# Side-chain chemistry of a minibinder against 3-aminobutyryl-CoA ammonia lyase

This site on 3-aminobutyryl-CoA ammonia lyase poses a mixed chemical problem: its strands expose nonpolar side chains, while the neighboring loops carry charges and polar backbone groups. A binder, here a helical protein of 63 residues, has to make up for the water it displaces from both. All structures and binding effects described here are computed by structure prediction, not measured.

Target sequence: MSLVEGFSVTHRRYVPYSHAHYGGNLVDGAYGLGMFGDVATELCIRTDGDEGLFAGYDNVQFLAPLRAGDVVEATATLSRIGTRSRGVTFELRVVCRATPDKGASAAEVLSEPVIATRATGTVVVPQA

Starting binder sequence: SDEFDEAFRALKAQLRAIQAEINRLRAEGPGAEARIRRLQQEQMALLRDFFKKFGFSKYAFPQ

Predicted starting complex, target first:
């Protein structure tokens, strides 16, 4: 297992239109936080051989909106190693986005990813 | 094994059993929303009690 500060896991997902809640196809920030939970679970499997239990966030910053049709990358990075706890930092980046002015299904790969959400949190794990 | 590790494993088993029942209710079709909500509340209560017991309650901001 790679239990070392700086170890990271990234998930890439298309944000489904079923999650649009408001005009402009906006998606609740909770969707991104759910992705962070999923990526932290894989991180703990790789570092500790256990899914862990997500205890909560120390900080959450919603920096830009998510939209249905976005392709996002959610990265969890191990930032602190305690006896039974793992500190984790999270970043959600929009890497592709719809361009409806160019067509109903048109989209582009962003040359400069948009940082949508940053967070820090803690997962607890049993001893190996 | 110590008390934390035993409680952690017991909690995971309980959460998985509840999730399996939720999944079964969803697969049976519509009409079980209130039962599913009560089961989800039970999962949250078990998590809250565990984190409180072992000193992680300040991190319990469920999402």
């Amino acid at each position: 297992m790679s239990l070392v500060e700086g170890f990271s896991v990234t998930h890439r997902r298309y944000v489904p239109y079923s999650h649009a809640h408001y005009g402009g196809n906006l998606v609740d920030g909770a969707y991104g936080l759910g992705m962070f939970g999923d990526v932290a679970t894989e991180l703990c499997i790789r570092t500790d051989g256990d899914e862990g239990l997500f205890a909560g966030y120390d900080n959450v910053q919603f920096l830009a909106p998510l939209r249905a049709g976005d392709v996002v990358e959610a990265t969890a990075t191990l930032s602190r190693i305690g006896t039974r706890s793992r500190g984790v930092t999270f970043e959600l980046r929009v890497v592709c986005r719809a361009t409806p002015d160019k067509g109903a299904s048109a989209a582009e790969v962003l040359s400069e990813p948009v940082i949508a959400t940053r967070a820090t949190g803690t997962v607890v794990v049993p001893q190996a | 094994s110590d008390e934390f590790d035993e409680a952690f494993r017991a909690l995971k088993a309980q959460l998985r059993a509840i999730q399996a029942e939720i999944n079964r209710l969803r697969a049976e079709g519509p009409g079980a929303e209130a039962r599913i909500r009560r089961l989800q509340q039970e999962q949250m209560a078990l998590l809250r009690d565990f984190f409180k017991k072992f000193g992680f309650s300040k991190y319990a901001f469920p999402q």

Each variant is compared with the parent sequence, meaning the best design so far. Edits always refer to the binder.

## 1. F4E

Binder Phe4, on helix 1, rests against target Arg84 and Val124. Replacing it with glutamate has a negative predicted effect, and the variant cannot be placed confidently on the target. Glutamate could in principle pair with arginine, but it probably cannot replace a ring that covers nonpolar surface.

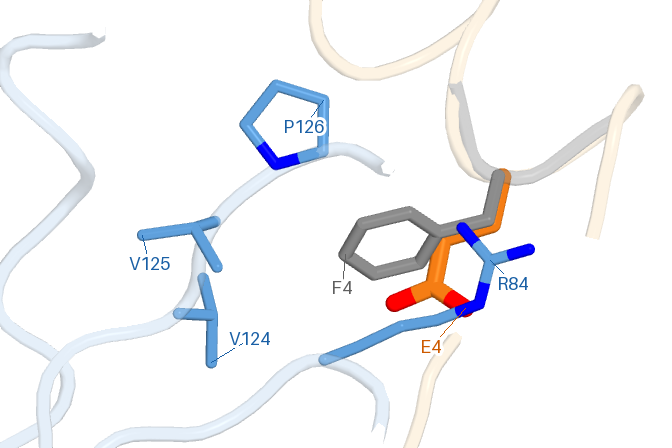
F4E laid onto the parent's pose near target Arg84, Val124, Val125 and Pro126, with the old side chain gray, the new one orange and target residues blue. Throughout, dashed lines are the polar contacts of just the one model drawn; some don't hold up in repeat predictions, and the text doesn't count them.

## 2. F51K and F56V

On binder helix 2, Phe51 contacts target Leu53, Phe54, Ala55 and Val124, and on helix 3, Phe56 meets the same valine. The predicted effect of the pair is negative, with no reliable binding geometry. Adding charge over the strands or shrinking a nonpolar side chain could each be responsible.

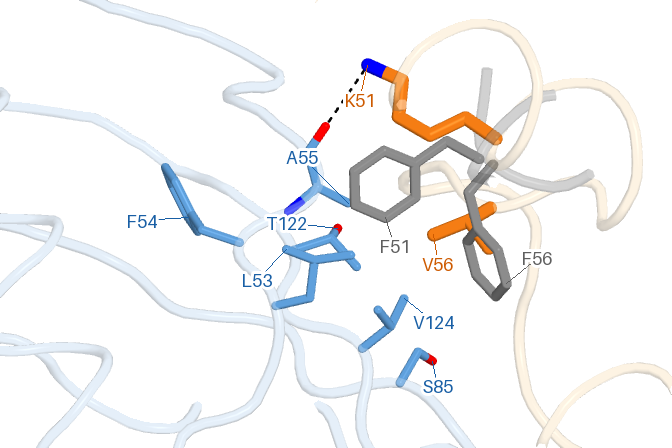
F51K and F56V with target residues including Leu53, Phe54, Ala55 and Val124.

## 3. L11K and K12L

These edits swap neighbors on helix 1. Binder Leu11 grazes target Leu53, while binder Lys12 lies against that leucine, forms a salt bridge with target Glu51 and hydrogen-bonds to the target's Gly52 backbone.

The swap has a negative predicted effect and leaves the pose uncertain. Composition is unchanged, so placement likely matters: one step along a helix turns a side chain by about 100 degrees.

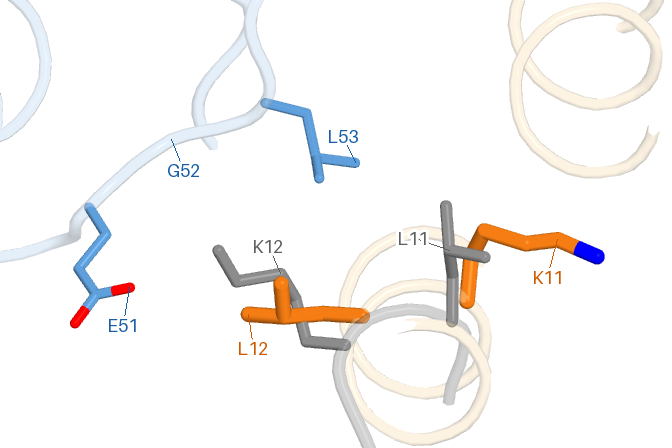
L11K and K12L beside target Glu51, Gly52 and Leu53.

## 4. D5E and L15Q

On helix 1, binder Asp5 pairs with target Arg84, touches Pro126 and hydrogen-bonds to the Gln127 backbone. Binder Leu15 only brushes target Leu53. Together the edits are neutral in predicted effect, and neither is kept.

Glu5 retains just a glancing contact with target Gln127, Gln15 has no steady partner, and binder Lys12 leaves target Leu53. Gains on helix 3 may compensate: binder Phe56 reaches target Ser85, and binder Lys58 and Tyr59 engage target Asp58.

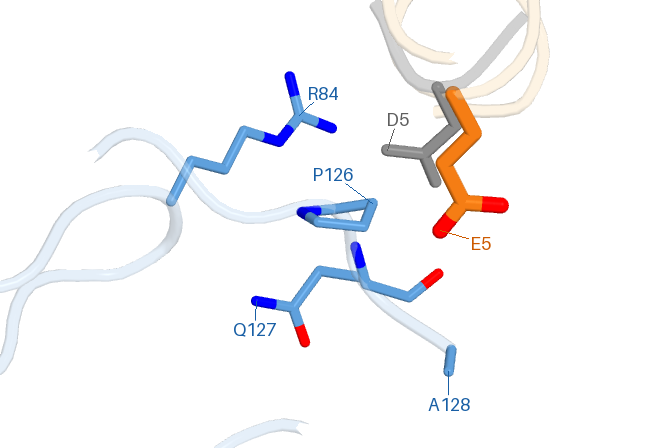
D5E near target Arg84, Pro126, Gln127 and Ala128.

## 5. L47K

Binder Leu47, on helix 2, makes marginal contact with target Leu53. With lysine here the predicted effect is positive, and L47K joins the parent sequence.

Lys47 settles against target Leu53, plausibly using its methylene groups while its charged tip stays in water. Binder Phe56 also gains target Ser85, although binder Phe8 and Lys12 lose contact with target Val125 and Leu53, respectively.

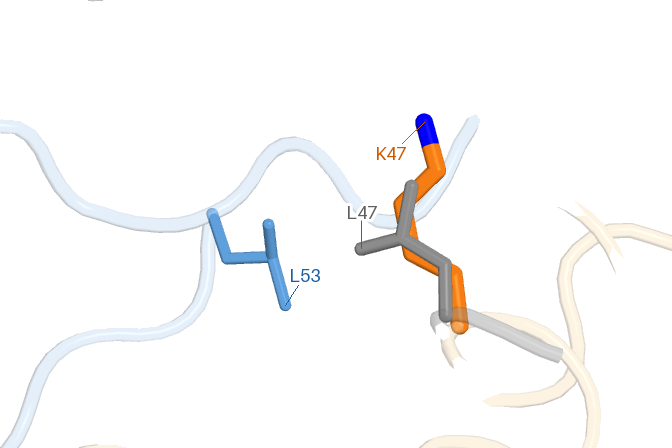
L47K next to target Leu53.

## 6. F8R and L15P

Binder Phe8, on helix 1, nestles among target Asp50, Gly52, Leu53, Val124 and Pro126, while binder Leu15 skims the same leucine. The predicted effect is strongly negative, and no dependable pose emerges. Either edit could explain this, since arginine brings charge into a sheltered spot and proline disrupts helical hydrogen bonding.

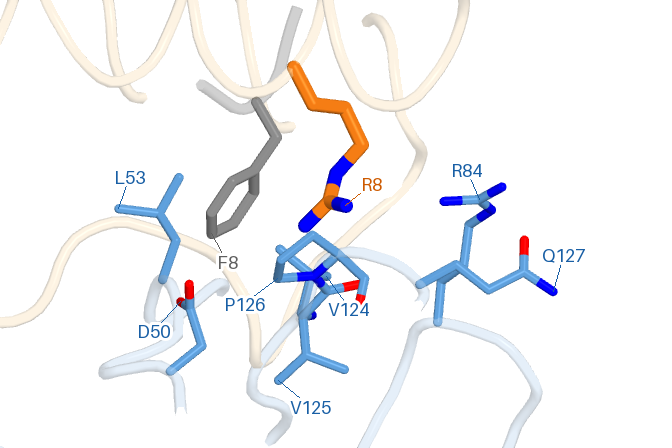
F8R laid onto the parent's pose, among target residues including Asp50, Leu53, Val124 and Pro126.

## 7. F4D and F50I

Binder Phe4 covers target Arg84 and Val124, and binder Phe50, on helix 2, leans on target Leu53. Changing both produces a large negative predicted effect, without a confident placement. Aspartate probably shares the drawback of glutamate at position 4, but the contribution of F50I cannot be separated.

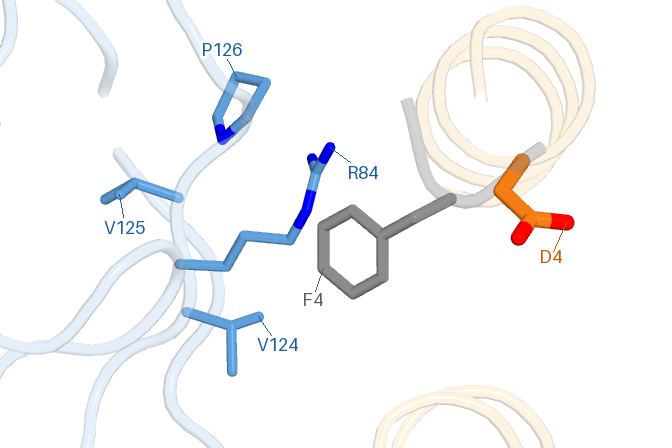
F4D laid onto the parent's pose near target Arg84, Val124, Val125 and Pro126.

## 8. F8I and K12R

Binder Phe8 spans the target's Leu53 and Val124 segments, and binder Lys12 holds target Glu51 and the Gly52 backbone. The predicted effect is strongly negative, and the bound arrangement is unresolved. Preserving hydrophobicity and charge appears insufficient: isoleucine may lack the ring's reach, or arginine may fit the loop poorly.

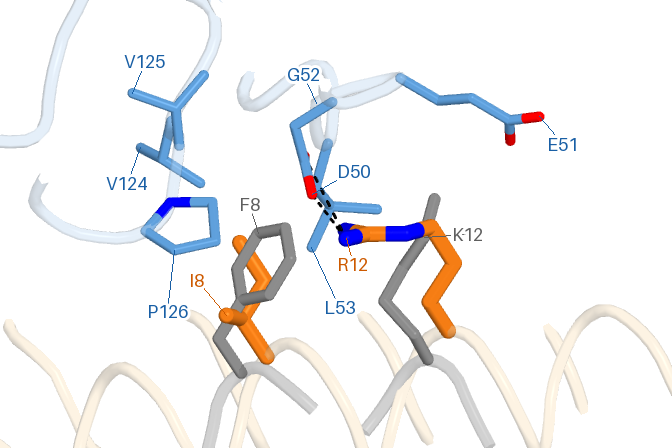
F8I and K12R with target Asp50 through Leu53 and Val124 through Pro126.

## 9. K58I

Binder Lys58, on helix 3, has no steady target partner in this parent sequence. Isoleucine gives a negative predicted effect. It only grazes target Ala55, while binder Phe56 loses target Ser85 and binder Phe8 regains target Val125. A beta-branched residue may unsettle this helix while burying little surface in return.

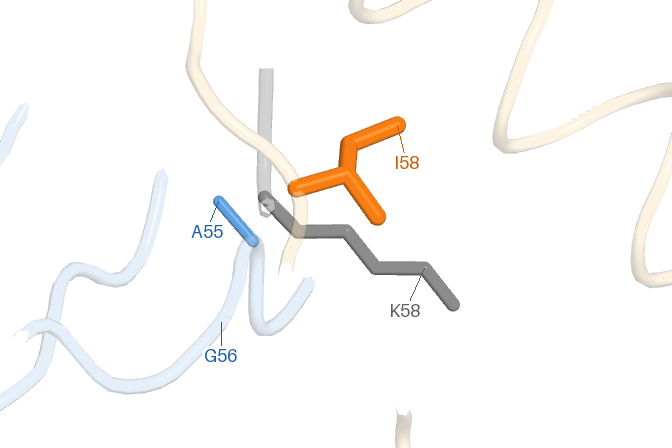
K58I near target Ala55 and Gly56.

## 10. F4N and D5S

Binder Phe4 and Asp5 share target Arg84 and between them contact the target's Val124, Pro126 and Gln127. For this variant the predicted effect is negative, and its position on the target is uncertain. Loss of the ring would fit the earlier results at position 4, though D5S may contribute.

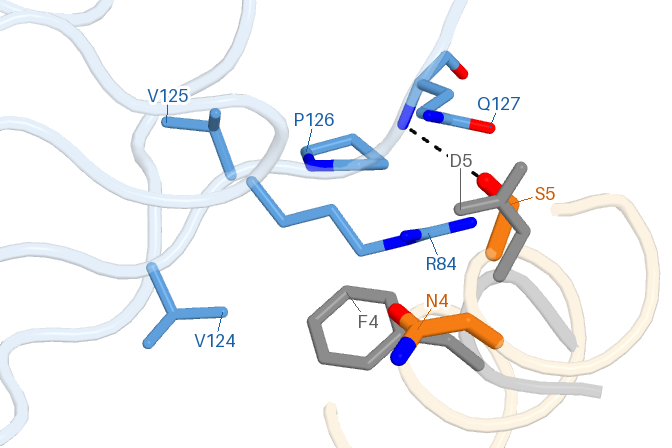
F4N and D5S beside target Arg84 and Val124 through Gln127.

## 11. F4E and F8A

Binder Phe4 and Phe8 sit one helical turn apart, and both touch target Val124. Here the predicted effect is large and negative, with no trustworthy pose. F4E alone costs less, albeit in an earlier parent sequence, which suggests that cutting Phe8 back to a methyl group adds its own penalty.

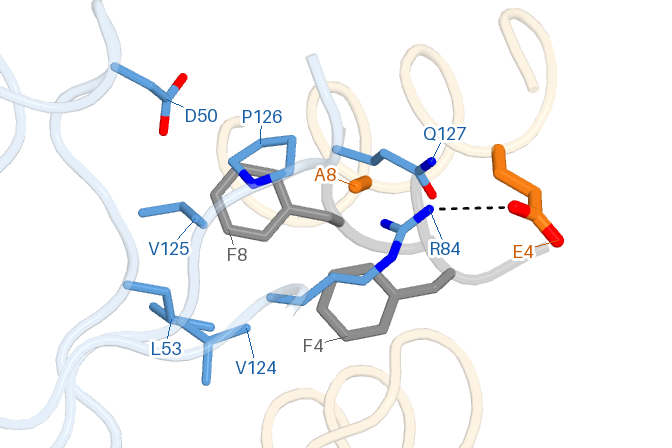
F4E and F8A with target residues including Leu53, Arg84, Val124 and Pro126.

## 12. K58H

Binder Lys58 still lacks a consistent target contact. Histidine leaves predicted binding essentially unchanged and is not carried forward. It finds no steady partner either, so this position may simply accommodate polar side chains more easily than isoleucine.

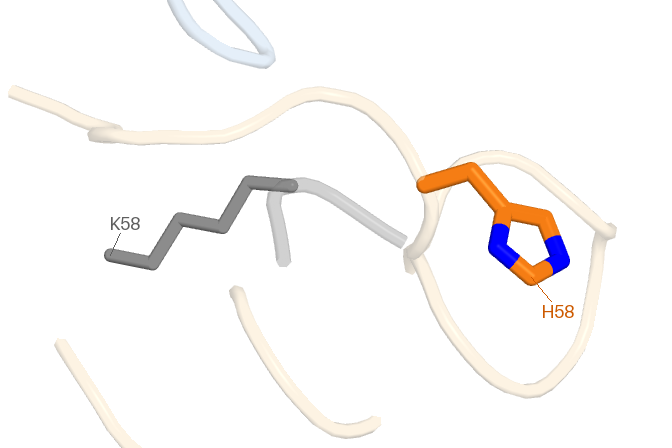
K58H with the old binder laid onto the new pose and no target residue close enough to draw.

## 13. L11M and F56W

Binder Leu11 lightly touches target Leu53, and binder Phe56 sits on target Ser85 and Val124. The combined predicted effect is negative.

Met11 now presses on target Leu53 and Trp56 adds target Thr122, but binder Phe8 loses target Asp50 and binder Phe50 loses target Leu53. The new side chains may win their contacts by displacing others.

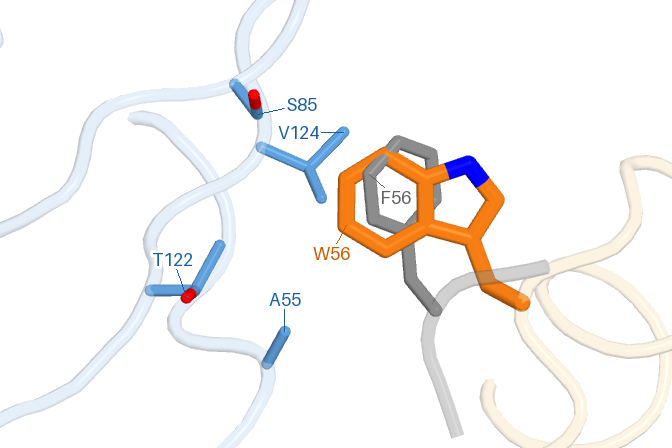
F56W among target Ala55, Ser85, Thr122 and Val124.

## 14. D5R and F51L

Binder Asp5 forms its salt bridge with target Arg84 and also meets the target's Pro126 and Gln127. Binder Phe51 covers target Leu53, Phe54, Ala55 and Val124. The predicted effect is strongly positive, and both edits enter the parent sequence.

Both new residues make only faint contacts, Arg5 with target Gln127 and Ala128, and Leu51 with target Leu53, Ala55 and Val124. Elsewhere, binder Lys47 gains a hydrogen bond to the target's Phe54 backbone, and binder Phe8 and Phe56 reach target Val125 and Arg84, respectively. A smaller residue at position 51 may let the binder settle closer, but neither edit is tested alone.

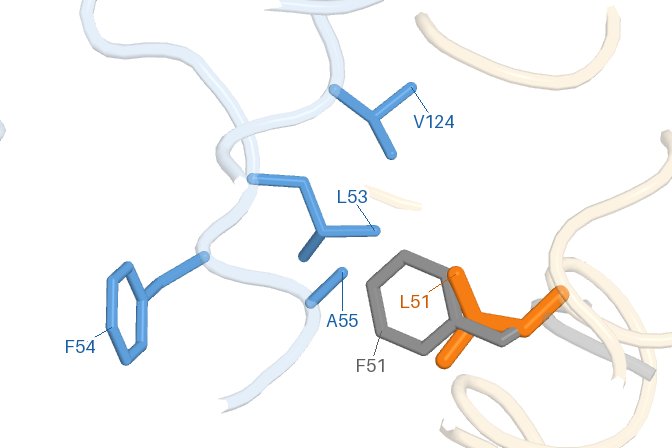
F51L near target Leu53, Phe54, Ala55 and Val124.

## 15. Q41R and S57T

Neither Gln41 on binder helix 2 nor Ser57 on helix 3 steadily touches the target. Editing them has a negative predicted effect.

The replacements also lack partners. Binder Leu51 closes on target Ala55, and binder Ala60 forms a backbone hydrogen bond with target Tyr57. However, binder Lys12 loses its salt bridge to target Glu51, and binder Lys58 and Tyr59 lose the links to target Asp58 present in this parent sequence. An indirect shift in the pose may be the cause.

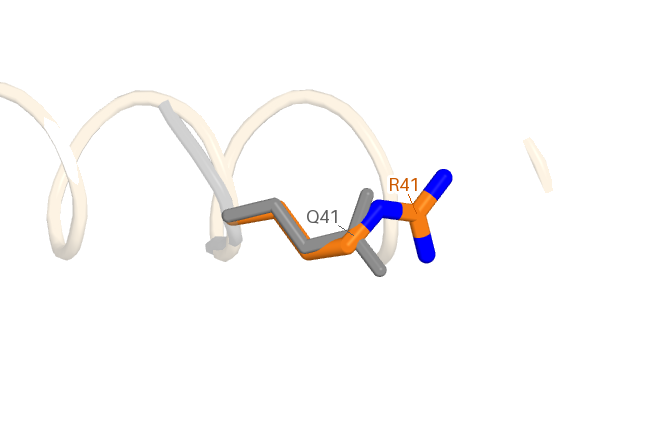
Q41R, with no target residue close enough to draw.

## 16. R5N and P62M

Binder Arg5 skims target Gln127 and Ala128, while Pro62, in the binder's terminal loop, has no steady contact. A positive predicted effect carries both edits into the parent sequence.

Asn5 fits against target Pro126 and Gln127 and hydrogen-bonds to the latter's backbone. Met62 brushes target Tyr57, and binder Lys12 loses its salt bridge to target Glu51. The short amide plausibly suits this target loop, although P62M may share the credit.

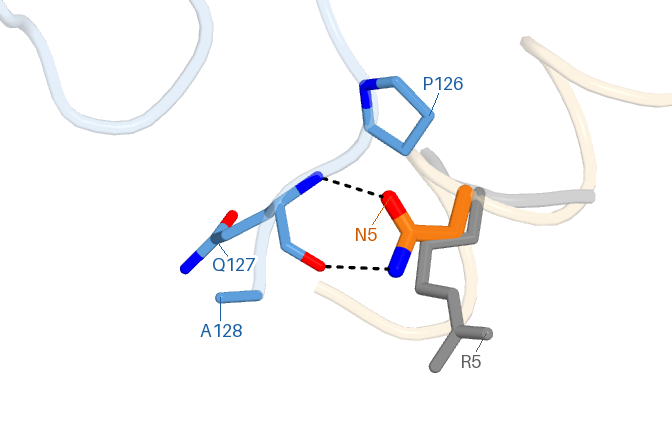
R5N beside target Pro126, Gln127 and Ala128.

## 17. F4H and Q63V

Binder Phe4 now contacts target Arg84, Val124, Pro126 and Gln127, and the binder's last residue, Gln63, grazes target Ala55. The predicted effect is negative.

His4 stays against target Arg84 and hydrogen-bonds to it and to the target's Val125 backbone, but gives up the other packing. Val63 has no steady partner. Binder Lys12 regains target Glu51, and the binder's Phe54 backbone bonds to target Arg84. These polar gains apparently fail to repay the lost nonpolar burial.

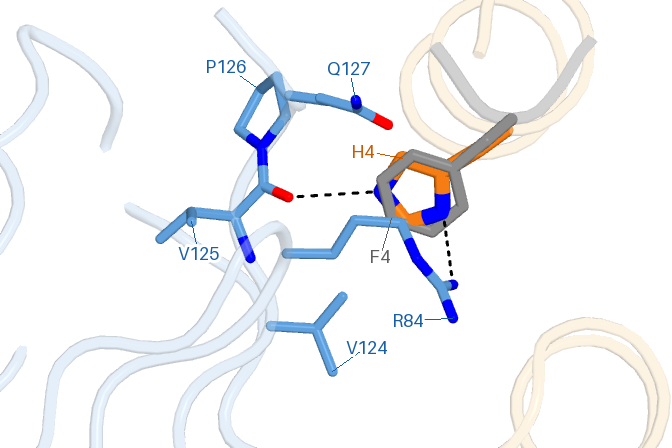
F4H with target Arg84 and Val124 through Gln127.

## 18. N5D and F56L

Binder Asn5 lies along target Pro126 and Gln127, and binder Phe56 spans target Arg84, Ser85 and Val124. This pair has a strongly negative predicted effect.

Asp5 keeps only the hydrogen bond to the target's Gln127 backbone, and Leu56 reaches only target Val124. Binder Phe4 loses target Gln127, and binder Lys58 loses target Asp58. Some contacts form, including binder Lys12 with target Glu51, but thinner packing at both edited positions likely outweighs them.

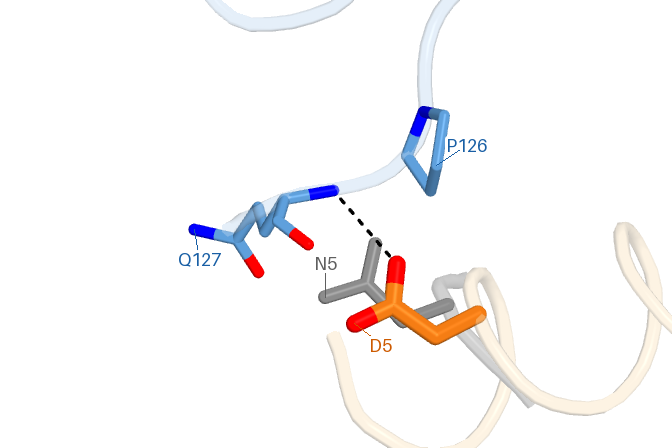
N5D next to target Pro126 and Gln127.

## What this target wants from a binder

The best design is variant 16, which differs from the start by D5N, L47K, F51L and P62M. Their combined predicted effect is strongly positive, and the interface is modelled with confidence.

Final binder sequence: SDEFNEAFRALKAQLRAIQAEINRLRAEGPGAEARIRRLQQEQMALKRDFLKKFGFSKYAFMQ

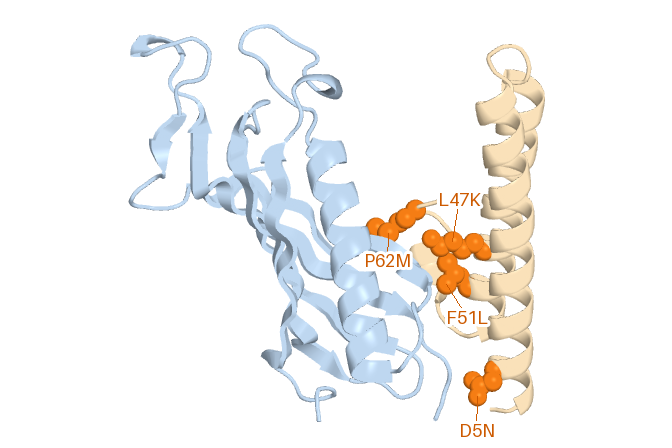
The final complex, with the target pale blue, the binder pale orange and side chains that differ from the start as orange spheres.

The predictions favor phenylalanine at binder positions 4, 8, 50 and 56, together covering target Leu53, Val124 and the nearby Arg84 and Pro126. Only position 4 is tested alone, so the case for the others rests on contacts and paired edits. Binder position 51 does not appear to need a ring, since leucine serves in the best design.

Around this core, the favored binder reaches the target's backbone with polar side chains: Asn5 to Gln127, Lys12 to Gly52 and Lys47 to Phe54. Binder Leu11 adds cover on target Leu53, while binder Lys58 and Tyr59 engage target Asp58. Individual salt bridges seem less essential, as those from binder positions 5 and 12 disappear in improved variants.

The predictions disfavor charged or polar replacements in the aromatic core, along with variants that shrink those rings, enlarge Phe56, put proline within helix 1 or place isoleucine at position 58. They favor added polar contacts where the nonpolar core stays intact.